# Substitutions in an antibody Fv against a KTSC domain-containing protein

The target is a KTSC domain-containing protein from Sphingobacteriaceae.

Target sequence: MPSTVISKVTYNSNTRILRVDYVSGQAYLYKEVPESVYKELKASLVKGRYLTHFIKGRYAFEKLIDG

Starting Fv, numbered sequentially along each chain: VH: QVQLVQSGAEVKKPGSSVKVSCKASGGTFSDFNFSWVRQAPGQGLEWMGWILVEYRETNYAQKFQGRVIITADESSNTAYMELNSLKSEDTAVYYCAKELTLPGYGGFSIPTGALDIWGQGTMVTVSS VL: DIVLTQTPLSLPVSLGDQASISCRSSQSVVIGNEELPVHWYLQKPGQSPKLLIYKNSNRFSGVPDRFSGSGSGTDFTLKISRVEAEDLGVYFCSQMTPSLKTTFGAGTKLELK

A model of the two together, with the target as the first chain:
């Protein structure tokens, strides 16, 4: 079960929070993400690679705790 | 203090394959992203593809898709590029290069797309 | 694929001259609102390329401050304020956009008049 397989991407333009849900059940909230970055991620044919190169490390994040 | 040392020059016949090695010393190999870039005599730089060692993920230039295989062996700290079905047009110096990464949030490294450490190059000559 | 067009292809100079090299992309390379993933390299004769400038304007470690990069959208420039003999060679620009494929410009040879 690869941890890099994204199941869902959601974005709130008012809060500028990007939510990434993985097939594994893990979820991350990325803060202060420009809407243009969300649109690029959404349009990407290689979303996991885009996230690795252009989102991870660049934006503060919280890992959501199941339960 | 990261260094990349490549395997020696090769002379190949058309239709054969070549596999160039790139041994890294220093740093943490699994954190490295490598690109392979070639340069025909008197010509510019041509990107062939990259590998993210940690994820074993590759991406290839369209021109080389189907002919190039980029791999990495963590046990030997060595990246490899294999080019199949060689033609005389493949005569070039082949470089491996490491991507520059910057520190980021949560301990993640930020890839820049820039290539900060280059191997010495490997001349591959394809001739009948 | 994004094509990077460098001009001029050859730039003859005298030592001490200011030099300016252009790199134009076939489409915007901006990532998000602000990131410009355009990089510059110098290749001296018989050597591997060396990184000079990354992300448009950041000088790599050990690169003299006479080198500067600037640009936006599709148009990027490398400037050398006072050319020294060690600066002679071929300059390449490169980019990596959201497609995660790298392309290089064809190169600009900086050479003595």
């Amino acid at each position: 079960m690869p941890s890099t397989v994204i199941s869902k991407v959601t974005y709130n333009s008012n809060t500028r929070i990007l939510r990434v849900d993985y097939v594994s059940g893990q979820a991350y909230l990325y803060k202060e993400v420009p809407e243009s970055v969300y649109k690029e991620l959404k349009a990407s044919l290689v979303k996991g690679r885009y996230l690795t190169h252009f989102i991870k490390g660049r934006y503060a994040f919280e890992k959501l705790i199941d339960g | 203090q990261v260094q990349l040392v490549q395997s020696g020059a090769e002379v190949k016949k058309p239709g054969s394959s070549v596999k160039v090695s790139c041994k890294a010393s220093g740093g943490t190999f699994s954190d490295f992203n490598f690109s392979w870039v070639r340069q025909a005599p008197g010509q510019g730089l041509e990107w062939m593809g990259w590998i993210l060692v940690e994820y074993r993920e590759t991406n290839y230039a369209q021109k080389f898709q189907g002919r190039v295989i980029i791999t990495a062996d963590e046990s030997s700290n060595t990246a490899y590029m294999e080019l199949n079905s060689l033609k005389s047009e493949d005569t070039a110096v082949y470089y491996c290069a490491k991507e520059l990464t910057l520190p980021g949030y949560g301990g993640f490294s930020i890839p820049t797309g820039a290539l900060d450490i280059w191997g010495q190059g490997t001349m591959v000559t394809v001739s009948s | 694929d994004i094509v990077l067009t460098q001009t001029p292809l050859s730039l003859p100079v005298s030592l001490g001259d200011q030099a300016s090299i252009s790199c134009r992309s076939s489409q915007s390379v901006v990532i998000g609102n602000e990131e410009l993933p355009v990089h510059w390299y110098l290749q001296k004769p018989g050597q591997s390329p060396k990184l000079l400038i990354y992300k448009n304007s950041n000088r790599f470690s050990g690169v003299p401050d006479r080198f500067s990069g600037s640009g936006s959208g599709t148009d990027f420039t490398l400037k050398i304020s006072r050319v020294e003999a060690e600066d002679l060679g071929v300059y390449f620009c490169s980019q990596m956009t959201p497609s995660l494929k790298t392309t290089f410009g064809a190169g600009t040879k900086l050479e003595l008049k």

All structures and binding changes here are computed predictions, not measurements.

## Heavy Asn59Tyr/Gly104Tyr

Problem: Is predicted binding gained or reduced with heavy Asn59Tyr/Gly104Tyr?

Solution: Greatly reduced. Originally, heavy Asn59 has no consistent contact and heavy Gly104 only grazes target Gly57. The tyrosines may crowd the interface or disturb a loop, but the candidate has no reliable pose to confirm this.

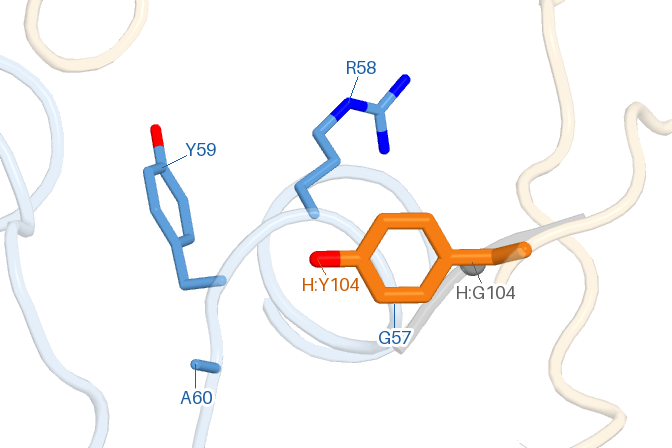
Heavy Gly104Tyr overlaid on the earlier pose near target Gly57 to Ala60, with the old side chain gray, the new orange and target residues blue. Throughout, dashed lines are the polar contacts of just the one model drawn; the description keeps to bonds found in a majority of the models.

## Heavy Tyr55Met/Ile110Gln

Problem: Will heavy Tyr55Met/Ile110Gln strengthen predicted binding?

Solution: No, it weakens it. Heavy Met55 still lies against target Thr4, and heavy Gln110 against target Gly57 and Arg58. Unchanged partners leave the loss unexplained.

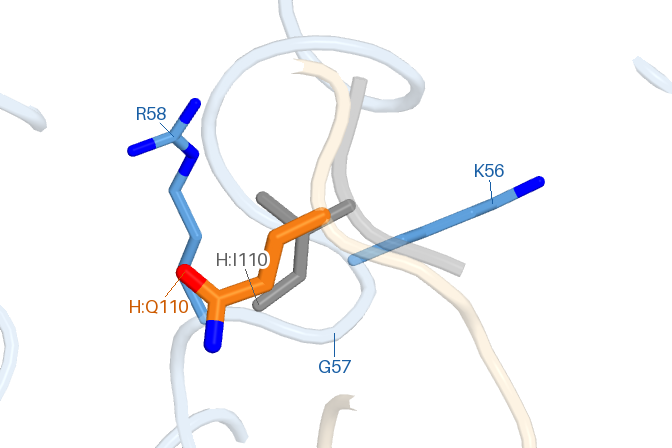
Heavy Ile110Gln beside target Lys56, Gly57 and Arg58.

## Heavy Tyr105Arg

Problem: Is heavy Tyr105Arg likely to gain or lose affinity?

Solution: It is predicted to lose affinity. Heavy Tyr105, in CDR-H3, covers target Gly57 to Ala60 and shares a backbone hydrogen bond with Gly57. The arginine candidate's pose is uncertain, so we cannot say what survives.

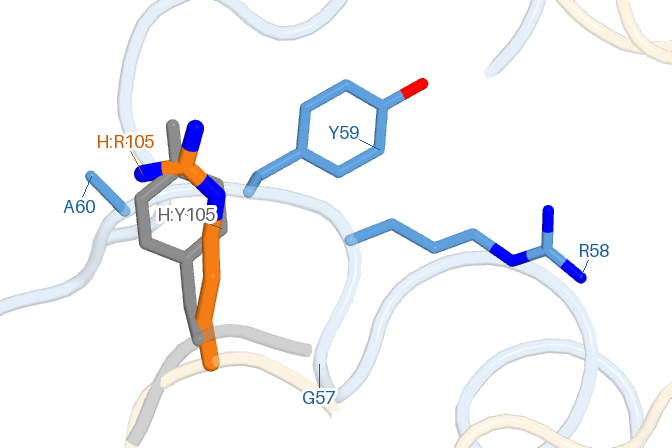
Heavy Tyr105Arg beside target Gly57 to Ala60.

## Light Val38Pro

Problem: Should we expect light Val38Pro to be affinity-enhancing, affinity-reducing or neutral?

Solution: Strongly enhancing, by prediction. Neither residue at this CDR-L1 position contacts the target steadily, yet the pose shifts. Heavy Trp50 and Leu52 leave target His53, the former gaining Val46 and the latter Gly48 and Arg49, while heavy Glu57 loses its salt bridge to target Arg49. Proline restricts the backbone, so it may act indirectly by reshaping the loop. This becomes the best design so far.

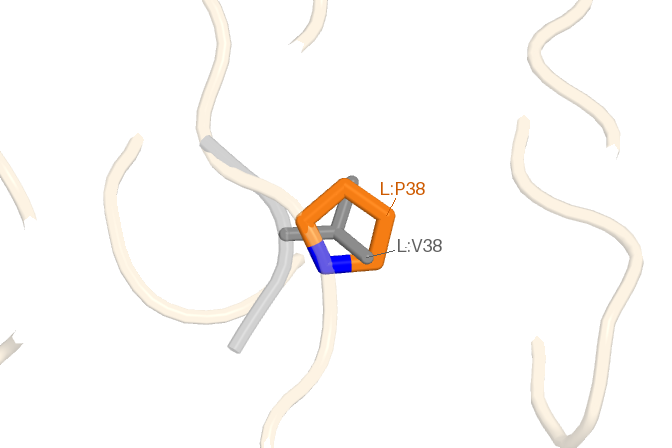
Light Val38Pro, with the old binder overlaid on the new pose and no target residue near enough to draw.

## Heavy Tyr105Ser/Pro111Asn

Problem: With light Pro38 carried forward, does heavy Tyr105Ser/Pro111Asn gain or reduce predicted binding?

Solution: It reduces it. Heavy Ser105 keeps the backbone bond to target Gly57 but cannot cover Gly57 to Tyr59 as tyrosine does. Heavy Asn111 still meets target His53, without proline's backbone bond to it or contact with Thr52. Heavy Glu54 also loses its salt bridge to target Lys56. Either substitution could be responsible.

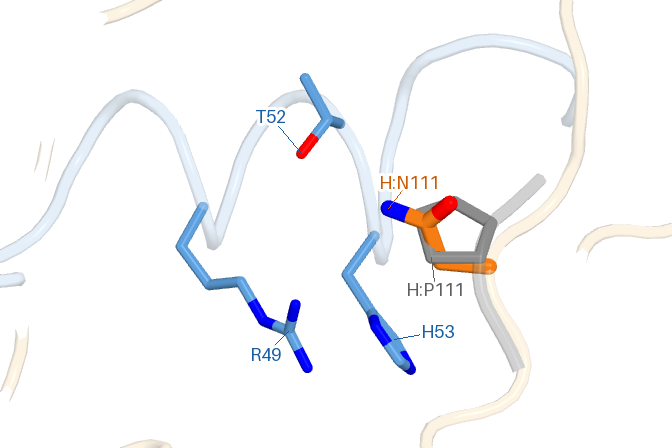
Heavy Pro111Asn beside target Arg49, Thr52 and His53.

## Heavy Asn33Tyr and light Leu100Tyr

Problem: Will heavy Asn33Tyr with light Leu100Tyr tighten modelled binding?

Solution: No, it becomes much weaker. Heavy Tyr33 rests on target Arg49, which asparagine only brushes, and hydrogen-bonds to Thr52. However, light Tyr100 drops Tyr50 from leucine's target patch of Val46, Arg49, Tyr50 and Phe54, and light Gly32 loses its backbone bond to target Glu40. The added bulk may displace neighbors.

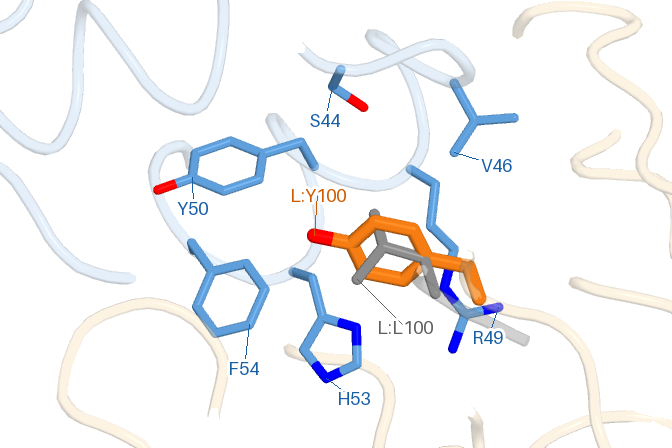
Light Leu100Tyr among target Val46, Arg49, Tyr50 and Phe54.

## Heavy Thr58Asp

Problem: Is heavy Thr58Asp likely to gain or lose affinity?

Solution: Neither; predicted affinity holds. Both residues hydrogen-bond to the backbone of target Met1, and aspartate adds some packing there. The bond between backbones plausibly cares little about the side chain. Heavy Thr58 stays.

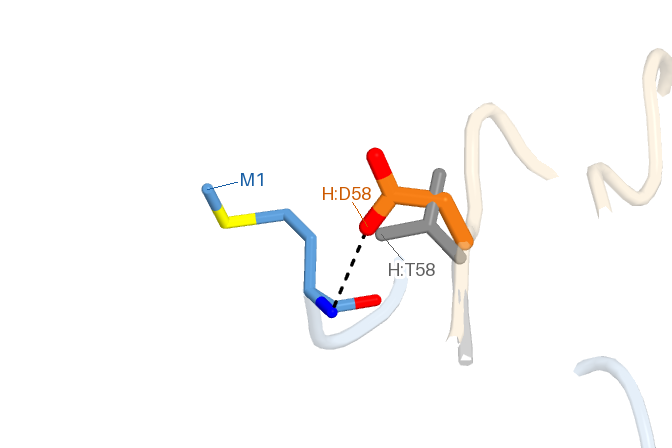
Heavy Thr58Asp beside target Met1.

## Heavy Tyr105Arg and light Gly32Ala

Problem: How should we classify the predicted effect of heavy Tyr105Arg with light Gly32Ala?

Solution: Affinity-enhancing. Heavy Arg105 preserves tyrosine's backbone bond to target Gly57 and extends its packing from Gly57, Arg58 and Tyr59 to Ala60. Light Ala32 keeps the backbone bond to target Glu40 and adds contact with Phe54, a suitable partner for a methyl group.

Arginine alone fares worse in the starting design, but that design lacks light Pro38, so we cannot divide the credit. Both substitutions join the best design so far.

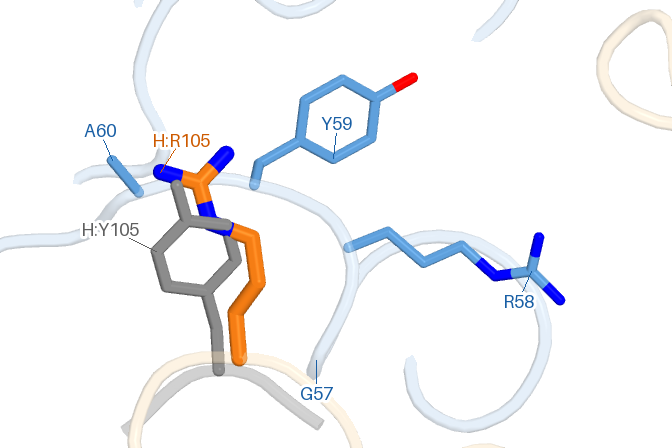
Heavy Tyr105Arg alongside target Gly57 to Ala60.

## Heavy Phe108His/Ile110Glu

Problem: Is predicted binding gained or reduced with heavy Phe108His/Ile110Glu?

Solution: Neither; it is about unchanged. Heavy His108 retains the ring's contacts with target Lys56 and Phe61 but loses Gly57. Heavy Glu110 scarcely reaches target Gly57 and Arg58, where isoleucine packs, and forms no salt bridge. This area seems tolerant, but neither substitution is kept.

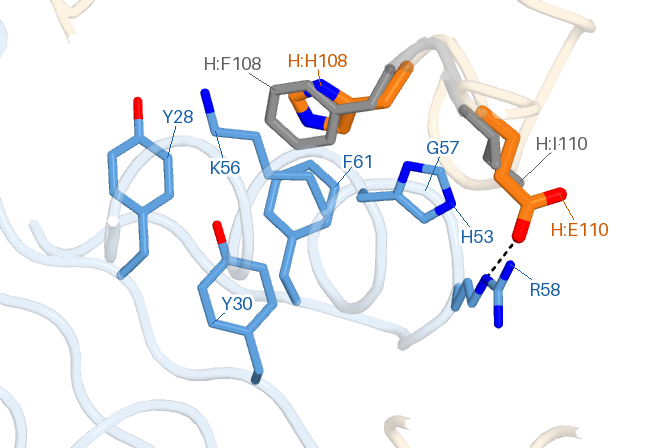
Heavy Phe108His/Ile110Glu near target Lys56, Gly57, Arg58 and Phe61.

## Heavy Thr58Ser and light Leu100Gly

Problem: Will heavy Thr58Ser with light Leu100Gly let the binder engage more strongly?

Solution: No, less strongly in the prediction. Heavy Ser58 preserves the bonds to target Met1, whereas light Gly100 abandons target Val46, Arg49, Tyr50 and Phe54. Uncovering that largely hydrophobic patch is the likelier cause, though the pair cannot prove it.

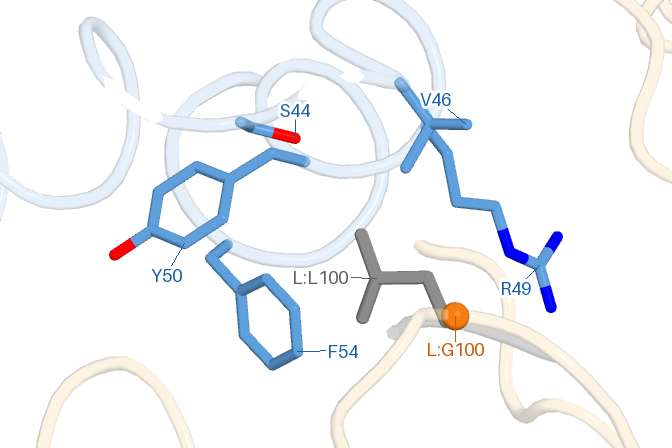
Light Leu100Gly near target Val46, Arg49, Tyr50 and Phe54.

## Light Leu100Val

Problem: Is light Leu100Val likely to gain or lose affinity?

Solution: It is predicted to lose affinity. Valine still reaches target Val46 and Arg49 but falls short of Tyr50 and Phe54. This lone substitution suggests that the CDR-L3 position needs leucine's reach as well as its hydrophobicity.

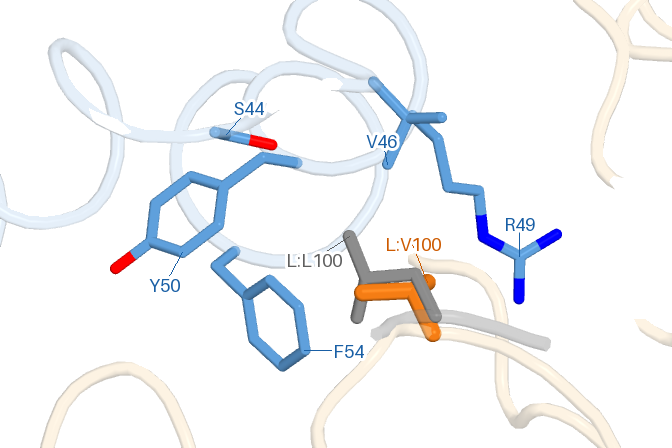
Light Leu100Val near target Val46, Arg49, Tyr50 and Phe54.

## Light Ile31Leu

Problem: Is light Ile31Leu predicted to be enhancing, reducing or neutral for affinity?

Solution: Roughly neutral. Leucine keeps target Phe54 but loses Tyr50, and heavy Tyr55 slips off target Leu51. A similar hydrophobic side chain against Phe54 apparently suffices. Light Ile31 stays.

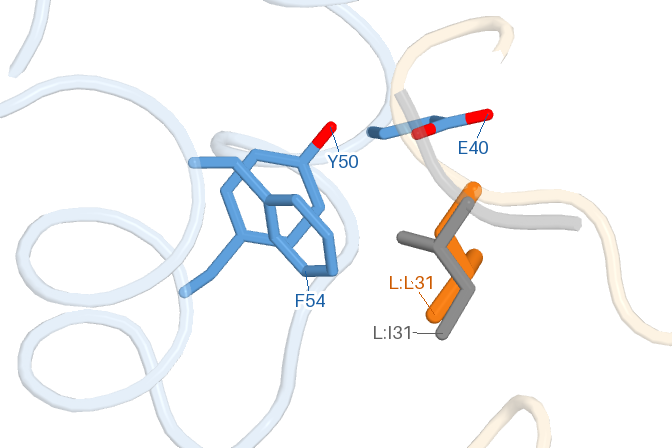
Light Ile31Leu near target Glu40, Tyr50 and Phe54.

## Heavy Tyr55Glu and light Ile31Pro

Problem: Is modelled binding gained or reduced with heavy Tyr55Glu and light Ile31Pro?

Solution: Sharply reduced. In the best design so far, heavy Tyr55 nestles among target Ser3, Val5, Ile6, Tyr22, Gly48 and Leu51, hydrogen-bonding to Ser3, Tyr22 and Lys56. Glutamate only skims this mostly nonpolar site, and heavy Glu54 loses its salt bridge to target Lys56. Light Pro31 loses target Tyr50, as leucine does harmlessly. The missing ring is therefore the main suspect, although proline may also distort its loop.

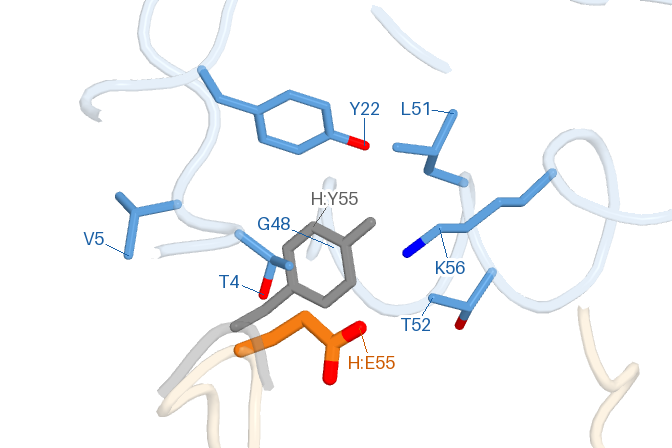
Heavy Tyr55Glu near target Val5, Tyr22, Leu51 and Lys56.

## Heavy Leu52Thr

Problem: Will heavy Leu52Thr strengthen predicted binding?

Solution: No, it weakens it. Leucine sits against target Gly48 and Arg49, while the shorter, more polar threonine only brushes Arg49. Heavy Tyr55 also trades target Val5 and Leu51 for Thr4, suggesting that leucine helps seat CDR-H2.

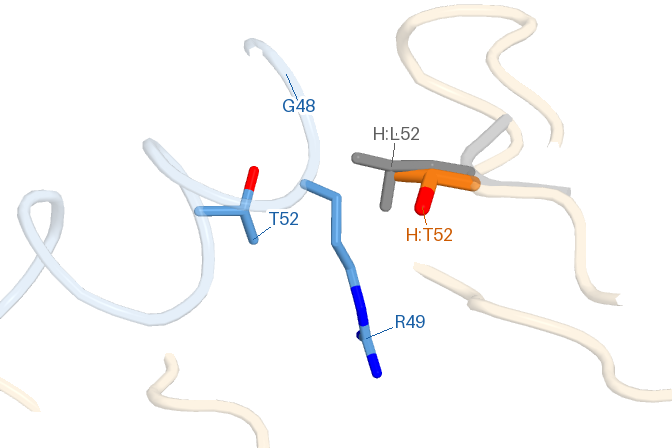
Heavy Leu52Thr near target Gly48, Arg49 and Thr52.

## Heavy Glu57Tyr and light Leu100Phe

Problem: Is heavy Glu57Tyr with light Leu100Phe likely to gain or lose affinity?

Solution: A large loss is predicted. Heavy Glu57 hydrogen-bonds to the target backbone at Ser3, Lys47, Gly48 and Arg49, a job well suited to a carboxylate. Tyrosine merely rests on Gly48, and neighboring CDR-H2 contacts loosen. Light Phe100 keeps leucine's partners and adds target His53, so the lost bonds are the more plausible cause, though phenylalanine is not tested alone.

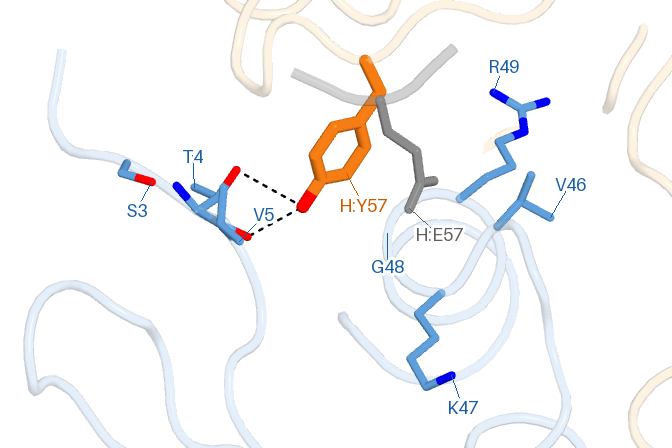
Heavy Glu57Tyr near target Ser3 and Val46 to Arg49.

## Heavy Asn33Glu/Phe108Leu

Problem: How should we classify the expected affinity effect of heavy Asn33Glu/Phe108Leu?

Solution: About neutral. Heavy Glu33 turns a glancing contact into a salt bridge with target Arg49 and hydrogen-bonds to His53. Heavy Leu108 retains target Lys56, Gly57 and Phe61. The cost of burying a charge may offset the new bonds, or the substitutions may cancel. Neither is kept.

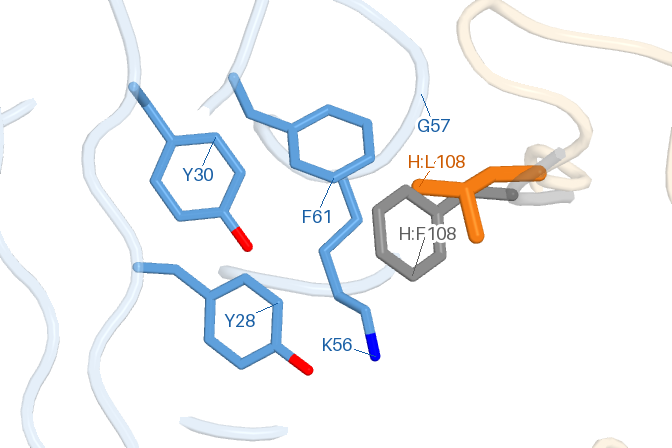
Heavy Phe108Leu near target Lys56, Gly57 and Phe61.

## Heavy Gly113Arg and light Leu100Asp

Problem: Is predicted binding gained or reduced with heavy Gly113Arg and light Leu100Asp?

Solution: Reduced. Heavy Arg113, like glycine, only grazes target Arg49, and brings a like charge near it. Light Asp100 forms a salt bridge with that arginine but surrenders leucine's packing. The ion pair seems poor compensation, though either substitution may contribute.

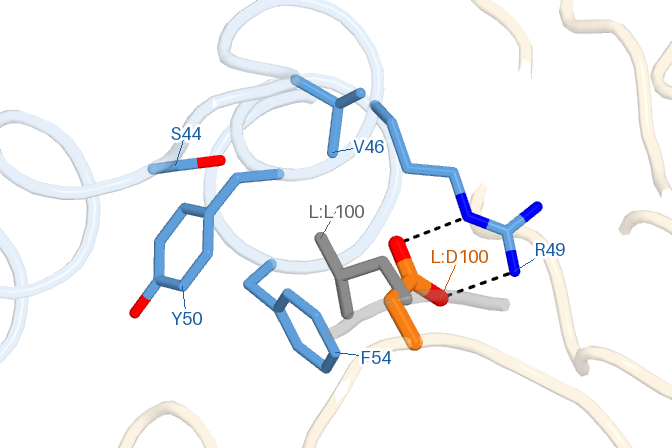
Light Leu100Asp near target Val46, Arg49, Tyr50 and Phe54.

## The final design

The best design overall carries light Val38Pro/Gly32Ala and heavy Tyr105Arg. It is predicted to bind far better than the start, with a confidently modelled interface.

Final sequence: VH: QVQLVQSGAEVKKPGSSVKVSCKASGGTFSDFNFSWVRQAPGQGLEWMGWILVEYRETNYAQKFQGRVIITADESSNTAYMELNSLKSEDTAVYYCAKELTLPGRGGFSIPTGALDIWGQGTMVTVSS VL: DIVLTQTPLSLPVSLGDQASISCRSSQSVVIANEELPPHWYLQKPGQSPKLLIYKNSNRFSGVPDRFSGSGSGTDFTLKISRVEAEDLGVYFCSQMTPSLKTTFGAGTKLELK

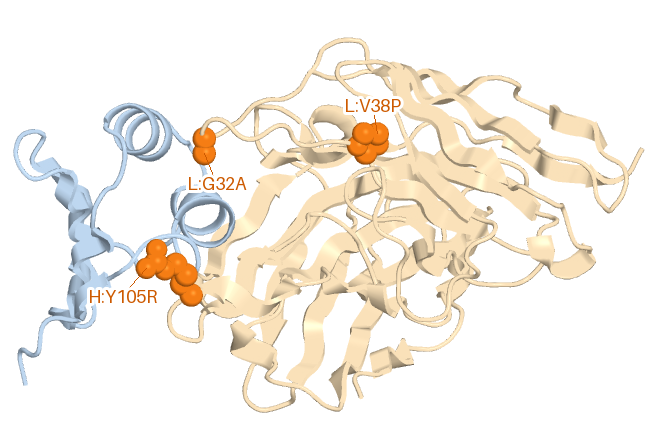
The final complex, with the target pale blue, the binder pale orange and side chains differing from the start as orange spheres.

## What this target wants

The predictions favor a well-seated CDR-H2: tyrosine at heavy 55 among target Val5, Ile6, Tyr22 and Leu51, glutamate at heavy 57 facing the target backbone, and leucine at heavy 52 against target Gly48 and Arg49. Heavy Glu54 and Glu99 complement target Lys56 and Arg49.

They also favor leucine at light 100, spanning target Val46, Arg49, Tyr50 and Phe54, with light 31 and 32 adding hydrophobic contact to Phe54. Proline at light 38 appears to set the pose. In that pose, a long side chain at heavy 105 and proline at heavy 111 cover target Gly57 to Ala60 and His53, respectively. Heavy 58 and 108 seem more forgiving.

The predictions argue against shortening heavy Leu52 or light Leu100 and, less directly, against replacing heavy Tyr55 or Glu57, adding bulky rings in pairs, or trading hydrophobic packing for a salt bridge.